Reading a nanobody interface on an antibiotic biosynthesis monooxygenase

A shallow, mostly helical surface is awkward to bind. This site, on an antibiotic biosynthesis monooxygenase from a Deltaproteobacteria bacterium, offered alanines, prolines, leucines and other nonpolar residues alongside histidines, aspartates and a glutamine. The problem was to cover the greasy parts without leaving polar groups stranded. All structures and outcomes here came from computational prediction and evaluation of the interface, not from measurement.

Target sequence: MSHITVRARCVVHPDALAPFKALVHQLSALVRAHDHGTLRYDWYFNEDETVCVLIEAYESSEATLAHLGVVAPHLGALFALCDVDFEVYGTPSPDLLAASASLPKRLFAPFELLRG

Starting nanobody: QVQLQESGGGLVQPGGSLRLSCAASGSISGYELLGWYRQPPGKQREWVATIDSVDDPTYADSVKGRFAISRDNAKNTVYLQMNDLKPEDTAVYYCNAARMRSRSWGQGTQVTVSS

This is the structural model for those sequences.
Amino acid sequence: MSHITVRARCVVHPDALAPFKALVHQLSALVRAHDHGTLRYDWYFNEDETVCVLIEAYESSEATLAHLGVVAPHLGALFALCDVDFEVYGTPSPDLLAASASLPKRLFAPFELLRG
Amino acid sequence: QVQLQESGGGLVQPGGSLRLSCAASGSISGYELLGWYRQPPGKQREWVATIDSVDDPTYADSVKGRFAISRDNAKNTVYLQMNDLKPEDTAVYYCNAARMRSRSWGQGTQVTVSS
Repeated sequence: MSHITVRARCVVHPDALAPFKALVHQLSALVRAHDHGTLRYDWYFNEDETVCVLIEAYESSEATLAHLGVVAPHLGALFALCDVDFEVYGTPSPDLLAASASLPKRLFAPFELLRG
Repeated sequence: QVQLQESGGGLVQPGGSLRLSCAASGSISGYELLGWYRQPPGKQREWVATIDSVDDPTYADSVKGRFAISRDNAKNTVYLQMNDLKPEDTAVYYCNAARMRSRSWGQGTQVTVSS
């Protein structure tokens, strides 16, 4: 069973900061309500709040899939408010790859892991 | 790219109500986020409310409990019900439709809350 790490880098559109913050609160509330193997879901702003980075960690591809099912209905709103890039670290299962096929992402396979 | 036309603005007394409408020139079902913004006199445009593709609304704190956003995809129209209006709600109200790499704005409708 392999952990999945995701980094989402969001460049927030002009006039979109306030609704972006509201969406982040909504997404975080959904994740808190659905404790399905989510190890990390932390949002960080740069100093001028033009870029927000989400660091996600899941105990498995199955936990990642469960999370995706919860947040997928709201991802369109996220794309409307920012330009987002996803990076996925680990060995996602075929089912996770299929379910996330439409998301713009880059995959990074394990090479040298401290705990692995 | 959709064109948006607001209507329903006007002069109203404090405590009154107005319903704004935003008619789109085409389908709004392809837009992930529909919303209302406003520009008070002498101030920058500020967010009021948005509604996403699954009809989940979000509101600025200053209007929660008083305003309600909704949409009718069959009529390609977005609404803003404004209740318990206050002088600070005076602004030009703009409709917005957004999706990945595309944002459309209306021309605005004036709302004035005054005795």

Residues are numbered sequentially along each chain, not by an antibody scheme. Every change was made in the binder, on the best design so far, called the parent sequence.

1. With Arg99→Thr and Arg103→Tyr, binding was expected to fall sharply relative to the parent sequence. In CDR3, Arg99 had grazed the target's Ala80, and Arg103 had hydrogen-bonded to the backbone of its Pro14. The mutant could not be placed reliably, leaving the role of each change unresolved.

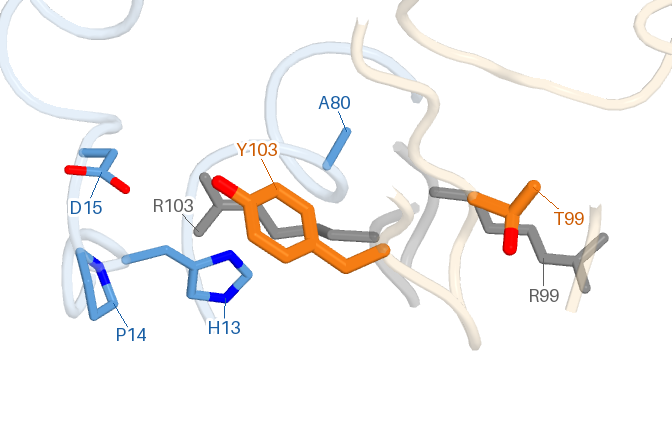
Arg99→Thr and Arg103→Tyr overlaid on the parent's pose near target His13, Pro14, Asp15 and Ala80, with old side chains gray, new ones orange and target residues blue. Throughout, dashed lines are the polar contacts of just the one model drawn; some don't hold up in repeat predictions, and the text doesn't count them.

2. Following Leu33→Met, the target was predicted to be bound less well. In CDR1, leucine had rested against the target's Ala80 and Leu81; methionine kept both and also reached Ala77. Wider contact brought no benefit, perhaps because a flexible chain costs more to hold still.

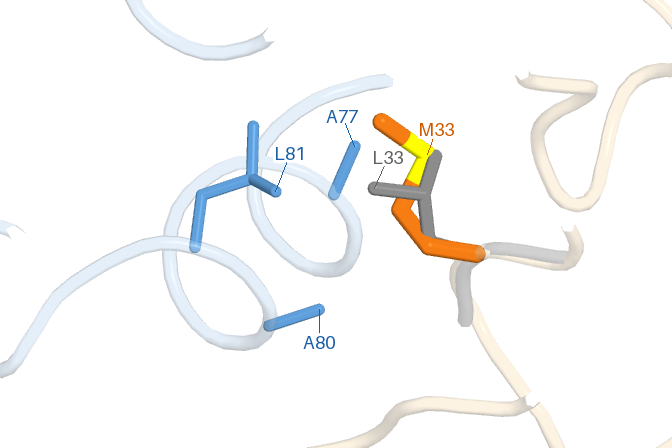
Leu33→Met beside target Ala77, Ala80 and Leu81.

3. When Leu33→Tyr was introduced, predicted binding declined steeply. No dependable pose emerged to show what replaced leucine's packing on the target's Ala80 and Leu81. A rigid ring tipped with a hydroxyl may have been too bulky for that nonpolar patch.

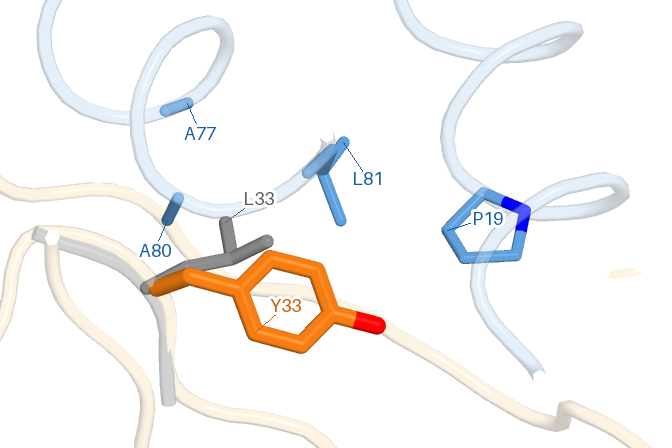
Leu33→Tyr with target Pro19, Ala77, Ala80 and Leu81.

4. The complex bearing Asp52→His and Arg101→Ile was modelled as far looser, and its geometry was uncertain. Asp52 in CDR2 had hydrogen-bonded to the target's His74, whereas Arg101 in CDR3 had no consistent partner at this stage. Losing the carboxylate was a plausible cause, though neither change was tested alone.

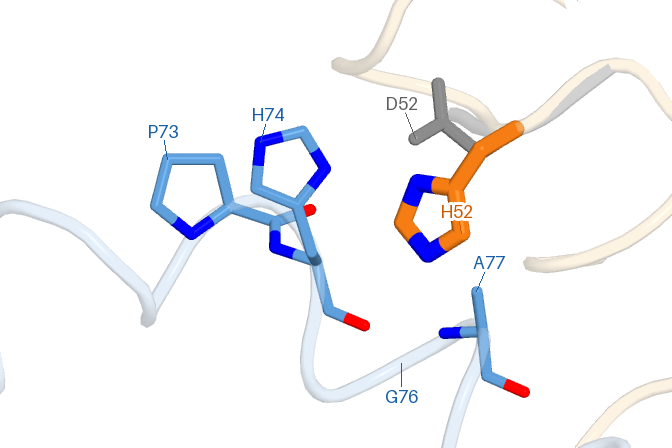
Asp52→His overlaid on the parent's pose near target Pro73, His74, Gly76 and Ala77.

5. The mutant with Leu33→Asn and Ser53→Gly performed far worse in the prediction. Asn33 kept the target's Leu81 but lost Ala80, while Gly53 gave up serine's faint touch on Pro73. Elsewhere, binder Val54 left Pro73, Tyr37 hydrogen-bonded to the target's Asp15 backbone, and Thr58 met its Ala22. Those gains may not have offset placing a polar amide against hydrocarbon.

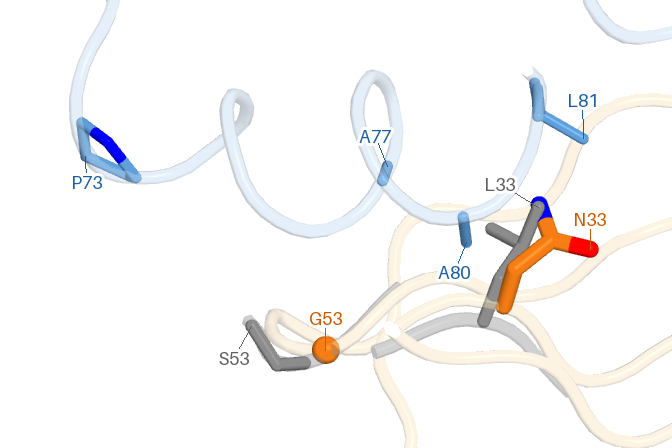
Leu33→Asn and Ser53→Gly near target Pro73, Ala77, Ala80 and Leu81.

6. With Glu32→Ile, binding was expected to decrease greatly. Both side chains lay against the target's Gly76 from CDR1, and binder Arg103 moved its backbone hydrogen bond from the target's Pro14 to Ala80. These contacts did not explain so large a drop; losing the charge or adding a branch near the backbone might have mattered.

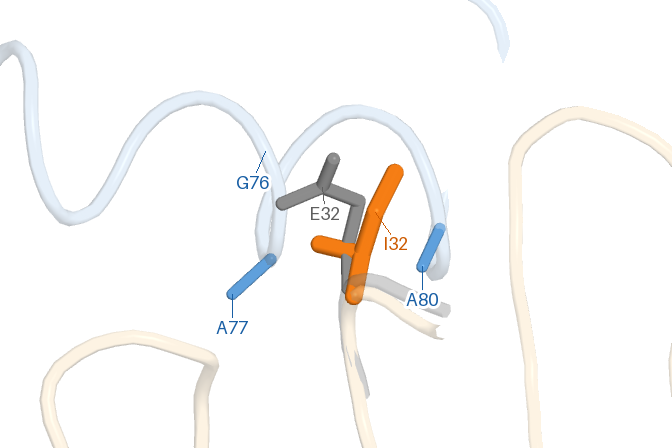
Glu32→Ile beside target Gly76, Ala77 and Ala80.

7. After Asp55→Gly, the target was predicted to be bound about as well as before. Neither residue at this CDR2 position engaged it consistently. Binder Val54 slipped off the target's Pro73 without evident cost, suggesting that this contact contributed little. The parent sequence was retained.

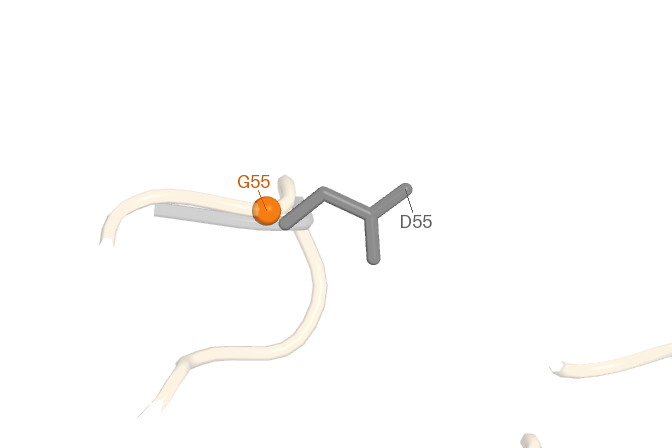
Asp55→Gly, with no target residue close enough to be drawn.

8. When Glu32→Asp and Arg99→Lys were introduced, predicted binding improved, and this mutant became the parent sequence. Both changes preserved charge and contact: Asp32 still sat on the target's Gly76, and Lys99 still brushed Ala80. Binder Thr58 settled against the target's Ala22, while Arg103 released the Pro14 backbone. In this new parent, binder Arg101 also formed a salt bridge with the target's Asp83. The smaller side chains may have allowed better seating, but neither could be credited individually.

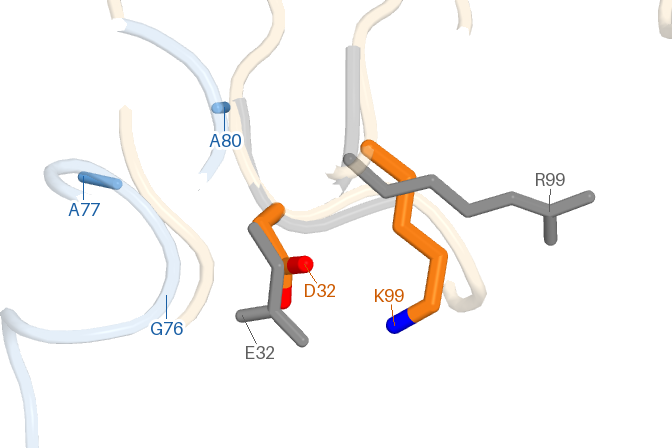
Glu32→Asp and Arg99→Lys near target Gly76, Ala77 and Ala80.

9. The complex carrying Val54→Phe and Met100→Glu was predicted to be looser than the parent's. Phe54 retained valine's contact with the target's Pro73. In CDR3, however, methionine's packing on the target's Phe79 gave way to glancing contacts with His13, Phe79 and Ala80. Binder Asp52 also lost its bond to His74, and Thr58 left Ala22. A carboxylate probably suited the aromatic ring poorly, although the bulkier Phe54 could have disturbed CDR2.

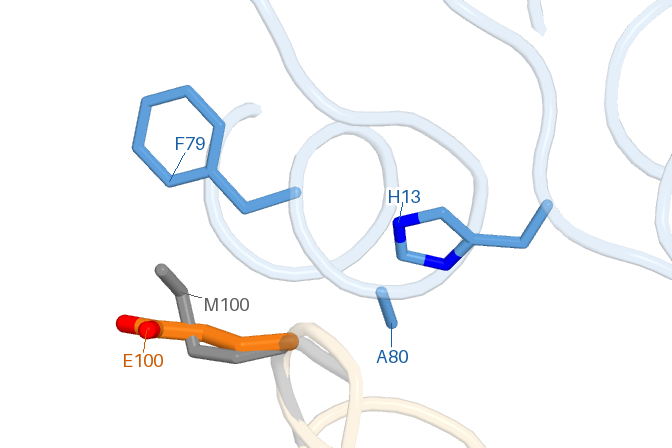
Met100→Glu beside target His13, Phe79 and Ala80.

10. The Arg101→Ala mutant performed worse than the parent sequence in the model. The salt bridge to the target's Asp83 vanished, and alanine only skimmed its His13. Binder Met100 also came off the target's Phe79, while Arg103 gained a hydrogen bond to His13. The ion pair may therefore have helped hold the neighbouring methionine in place.

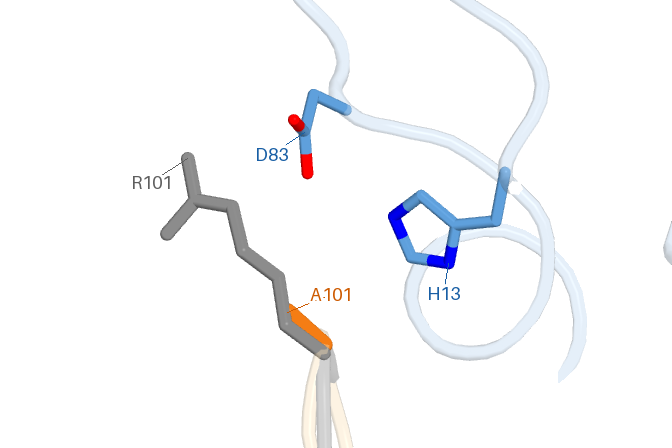
Arg101→Ala with target His13 and Asp83.

11. With Asp56→Val, binding was expected to stay level, and the change was not kept. The CDR2 aspartate had lain against the target's His74; valine only lightly touched His74 and Gln26. Neither the charge nor the closer packing seemed essential.

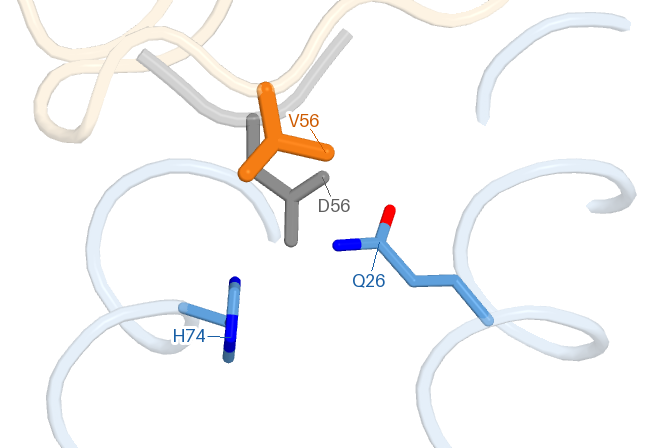
Asp56→Val near target Gln26 and His74.

12. Following Met100→His and Arg101→Asn, the target was predicted to be held less firmly. His100 preserved packing on the target's Phe79, but the short, neutral Asn101 made only marginal contact with Asp83. The missing salt bridge was the likelier explanation, consistent with mutant 10, though a cost from histidine could not be excluded.

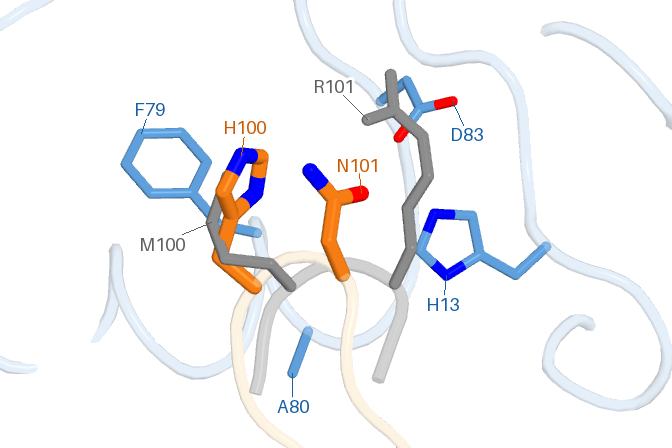
Met100→His and Arg101→Asn near target His13, Phe79, Ala80 and Asp83.

13. When Val54→Ser was introduced, predicted binding held steady. Valine's packing on the target's Pro73 dwindled to a light touch by the smaller, polar serine. As in mutant 7, this contact appeared dispensable. The parent sequence kept its valine.

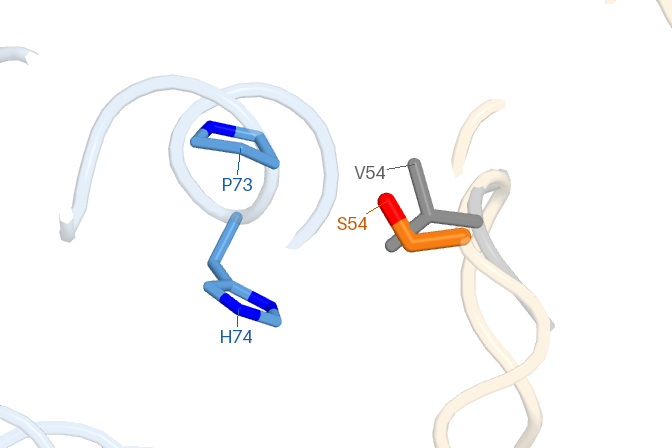
Val54→Ser beside target Pro73 and His74.

14. The complex bearing Thr58→Leu was modelled as tighter, and this mutant became the parent sequence. Threonine in CDR2 had contacted the target's Ala22 and Gln26; leucine kept both and added Leu23. Its longer, wholly nonpolar side chain probably covered more of this helix face, shielding hydrocarbon from water without burying a hydroxyl.

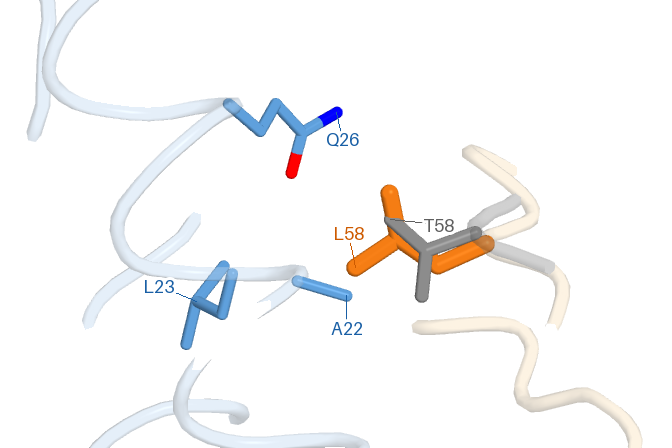
Thr58→Leu against target Ala22, Leu23 and Gln26.

15. The mutant with Leu33→His and Leu58→Thr performed far worse in the prediction and had no trustworthy pose. Leu33 had by now been covering the target's Ala77, Ala80 and Leu81, and Leu58 its Ala22, Leu23 and Gln26. Since the previous parent had docked with Thr58, the polar ring of His33 was the likelier source of disruption.

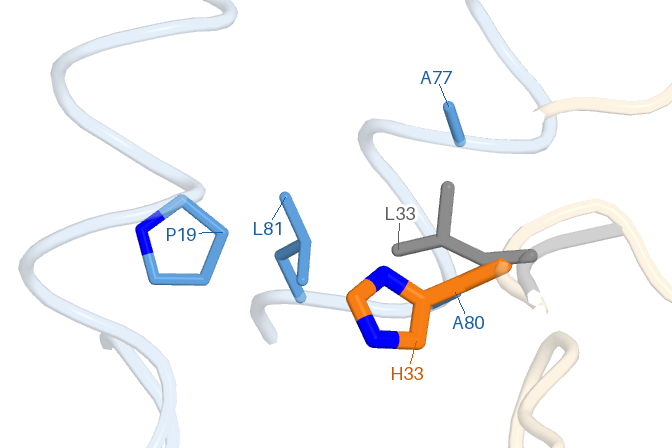
Leu33→His with target Pro19, Ala77, Ala80 and Leu81.

16. With Asp52→Lys, binding was expected to decrease. Aspartate's hydrogen bond to the target's His74 was replaced by packing on Leu23, His74 and Ala77 and a hydrogen bond to Gln26. Binder Asp56 left His74, while Tyr37 bonded to the target's Asp15 backbone. Despite its reach, a long cation apparently suited the histidine's surroundings less well than a short acid.

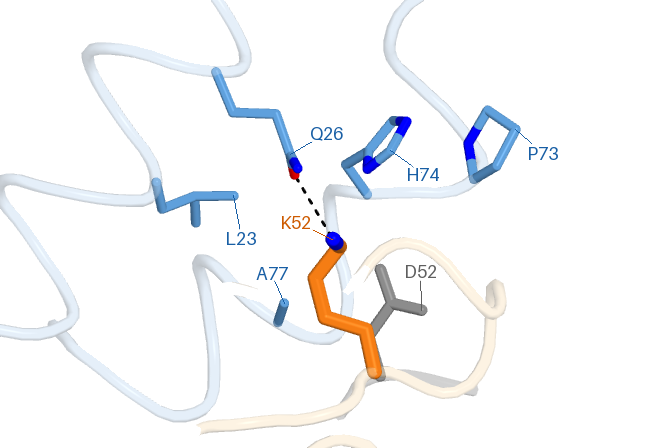
Asp52→Lys among target Leu23, Gln26, Pro73, His74 and Ala77.

17. After Asp32→Met and Ala98→Met, the target was predicted to be bound less well. Met32 extended from the target's Gly76 to Ala80. In CDR3, Met98 grazed the target's Leu81 as well as Ala80, which alanine had already skimmed. Binder Tyr37 again bonded to the target's Asp15 backbone. The added contacts did not explain the decline, although mutant 6 had also suffered with a nonpolar residue at position 32.

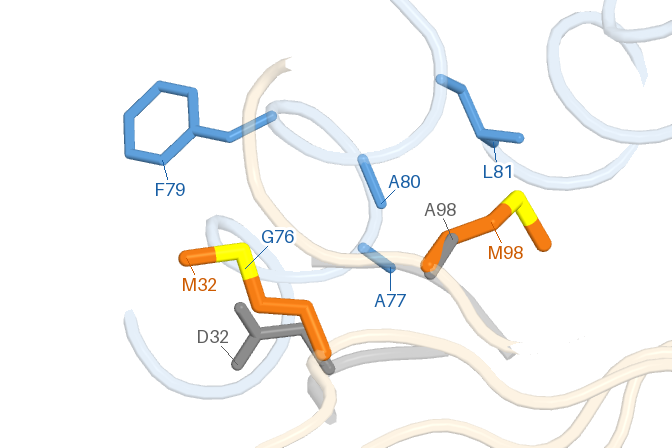
Asp32→Met and Ala98→Met near target Gly76, Ala77, Phe79, Ala80 and Leu81.

18. When Leu33→Val and Arg101→Gly were introduced, predicted binding declined. Valine still met the target's Ala77, Ala80 and Leu81, but glycine gave up both the packing and the salt bridge at Asp83. Binder Val54 and Asp56 also left the target's Pro73 and His74. Losing Arg101 could have been sufficient, so valine's own effect remained unknown.

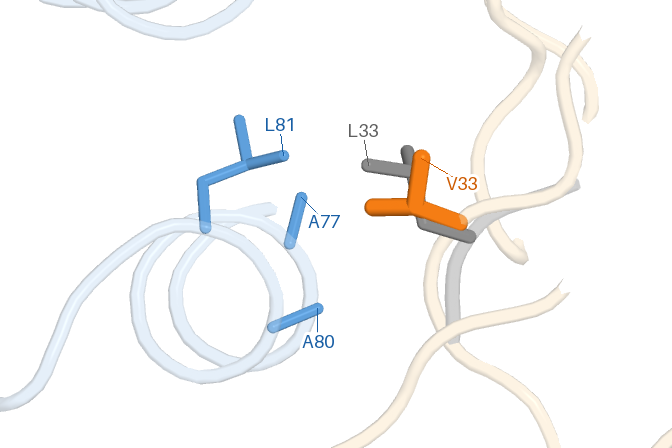
Leu33→Val beside target Ala77, Ala80 and Leu81.

The best design overall was mutant 14, carrying Glu32→Asp, Thr58→Leu and Arg99→Lys. It was predicted to bind far better than the starting nanobody, with a confidently modelled interface.

Final nanobody: QVQLQESGGGLVQPGGSLRLSCAASGSISGYDLLGWYRQPPGKQREWVATIDSVDDPLYADSVKGRFAISRDNAKNTVYLQMNDLKPEDTAVYYCNAAKMRSRSWGQGTQVTVSS

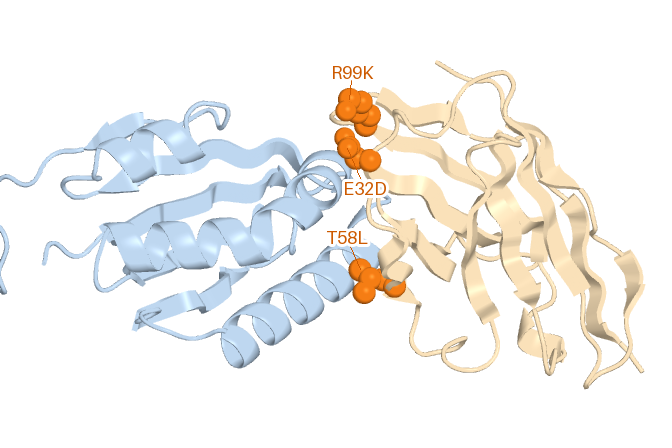
The whole final complex, with the target pale blue, the binder pale orange and side chains that differ from the start as orange spheres.

For this target, the predictions favored leucines on the helical patches: binder Leu33 on the target's Ala77, Ala80 and Leu81, and binder Leu58 on its Ala22, Leu23 and Gln26. Binder Met100 added nonpolar cover on the target's Phe79. In the framework, Trp47 lay on the target's Ala18, Pro19 and Ala22, and Arg45 paired with its Asp15, though neither was varied.

Around that packing, they favored a short acid at binder position 52 for the target's His74, arginine at 101 for its Asp83, and an acid at 32 beside its Gly76, with aspartate there supported only together with Lys99. Binder Arg103 ended up hydrogen-bonding to the target's His13 and Ala80 backbone, but its partners shifted between models. Binder positions 54, 55 and 56 tolerated the single changes tried.

The predictions argued against aromatic or polar residues at binder position 33, nonpolar ones at 32, reversing the charge at 52, and removing Arg101. Reaching more of the target, as Met33 and Lys52 did, was not enough; the favored side chains appeared to match the size and polarity of the surface they covered.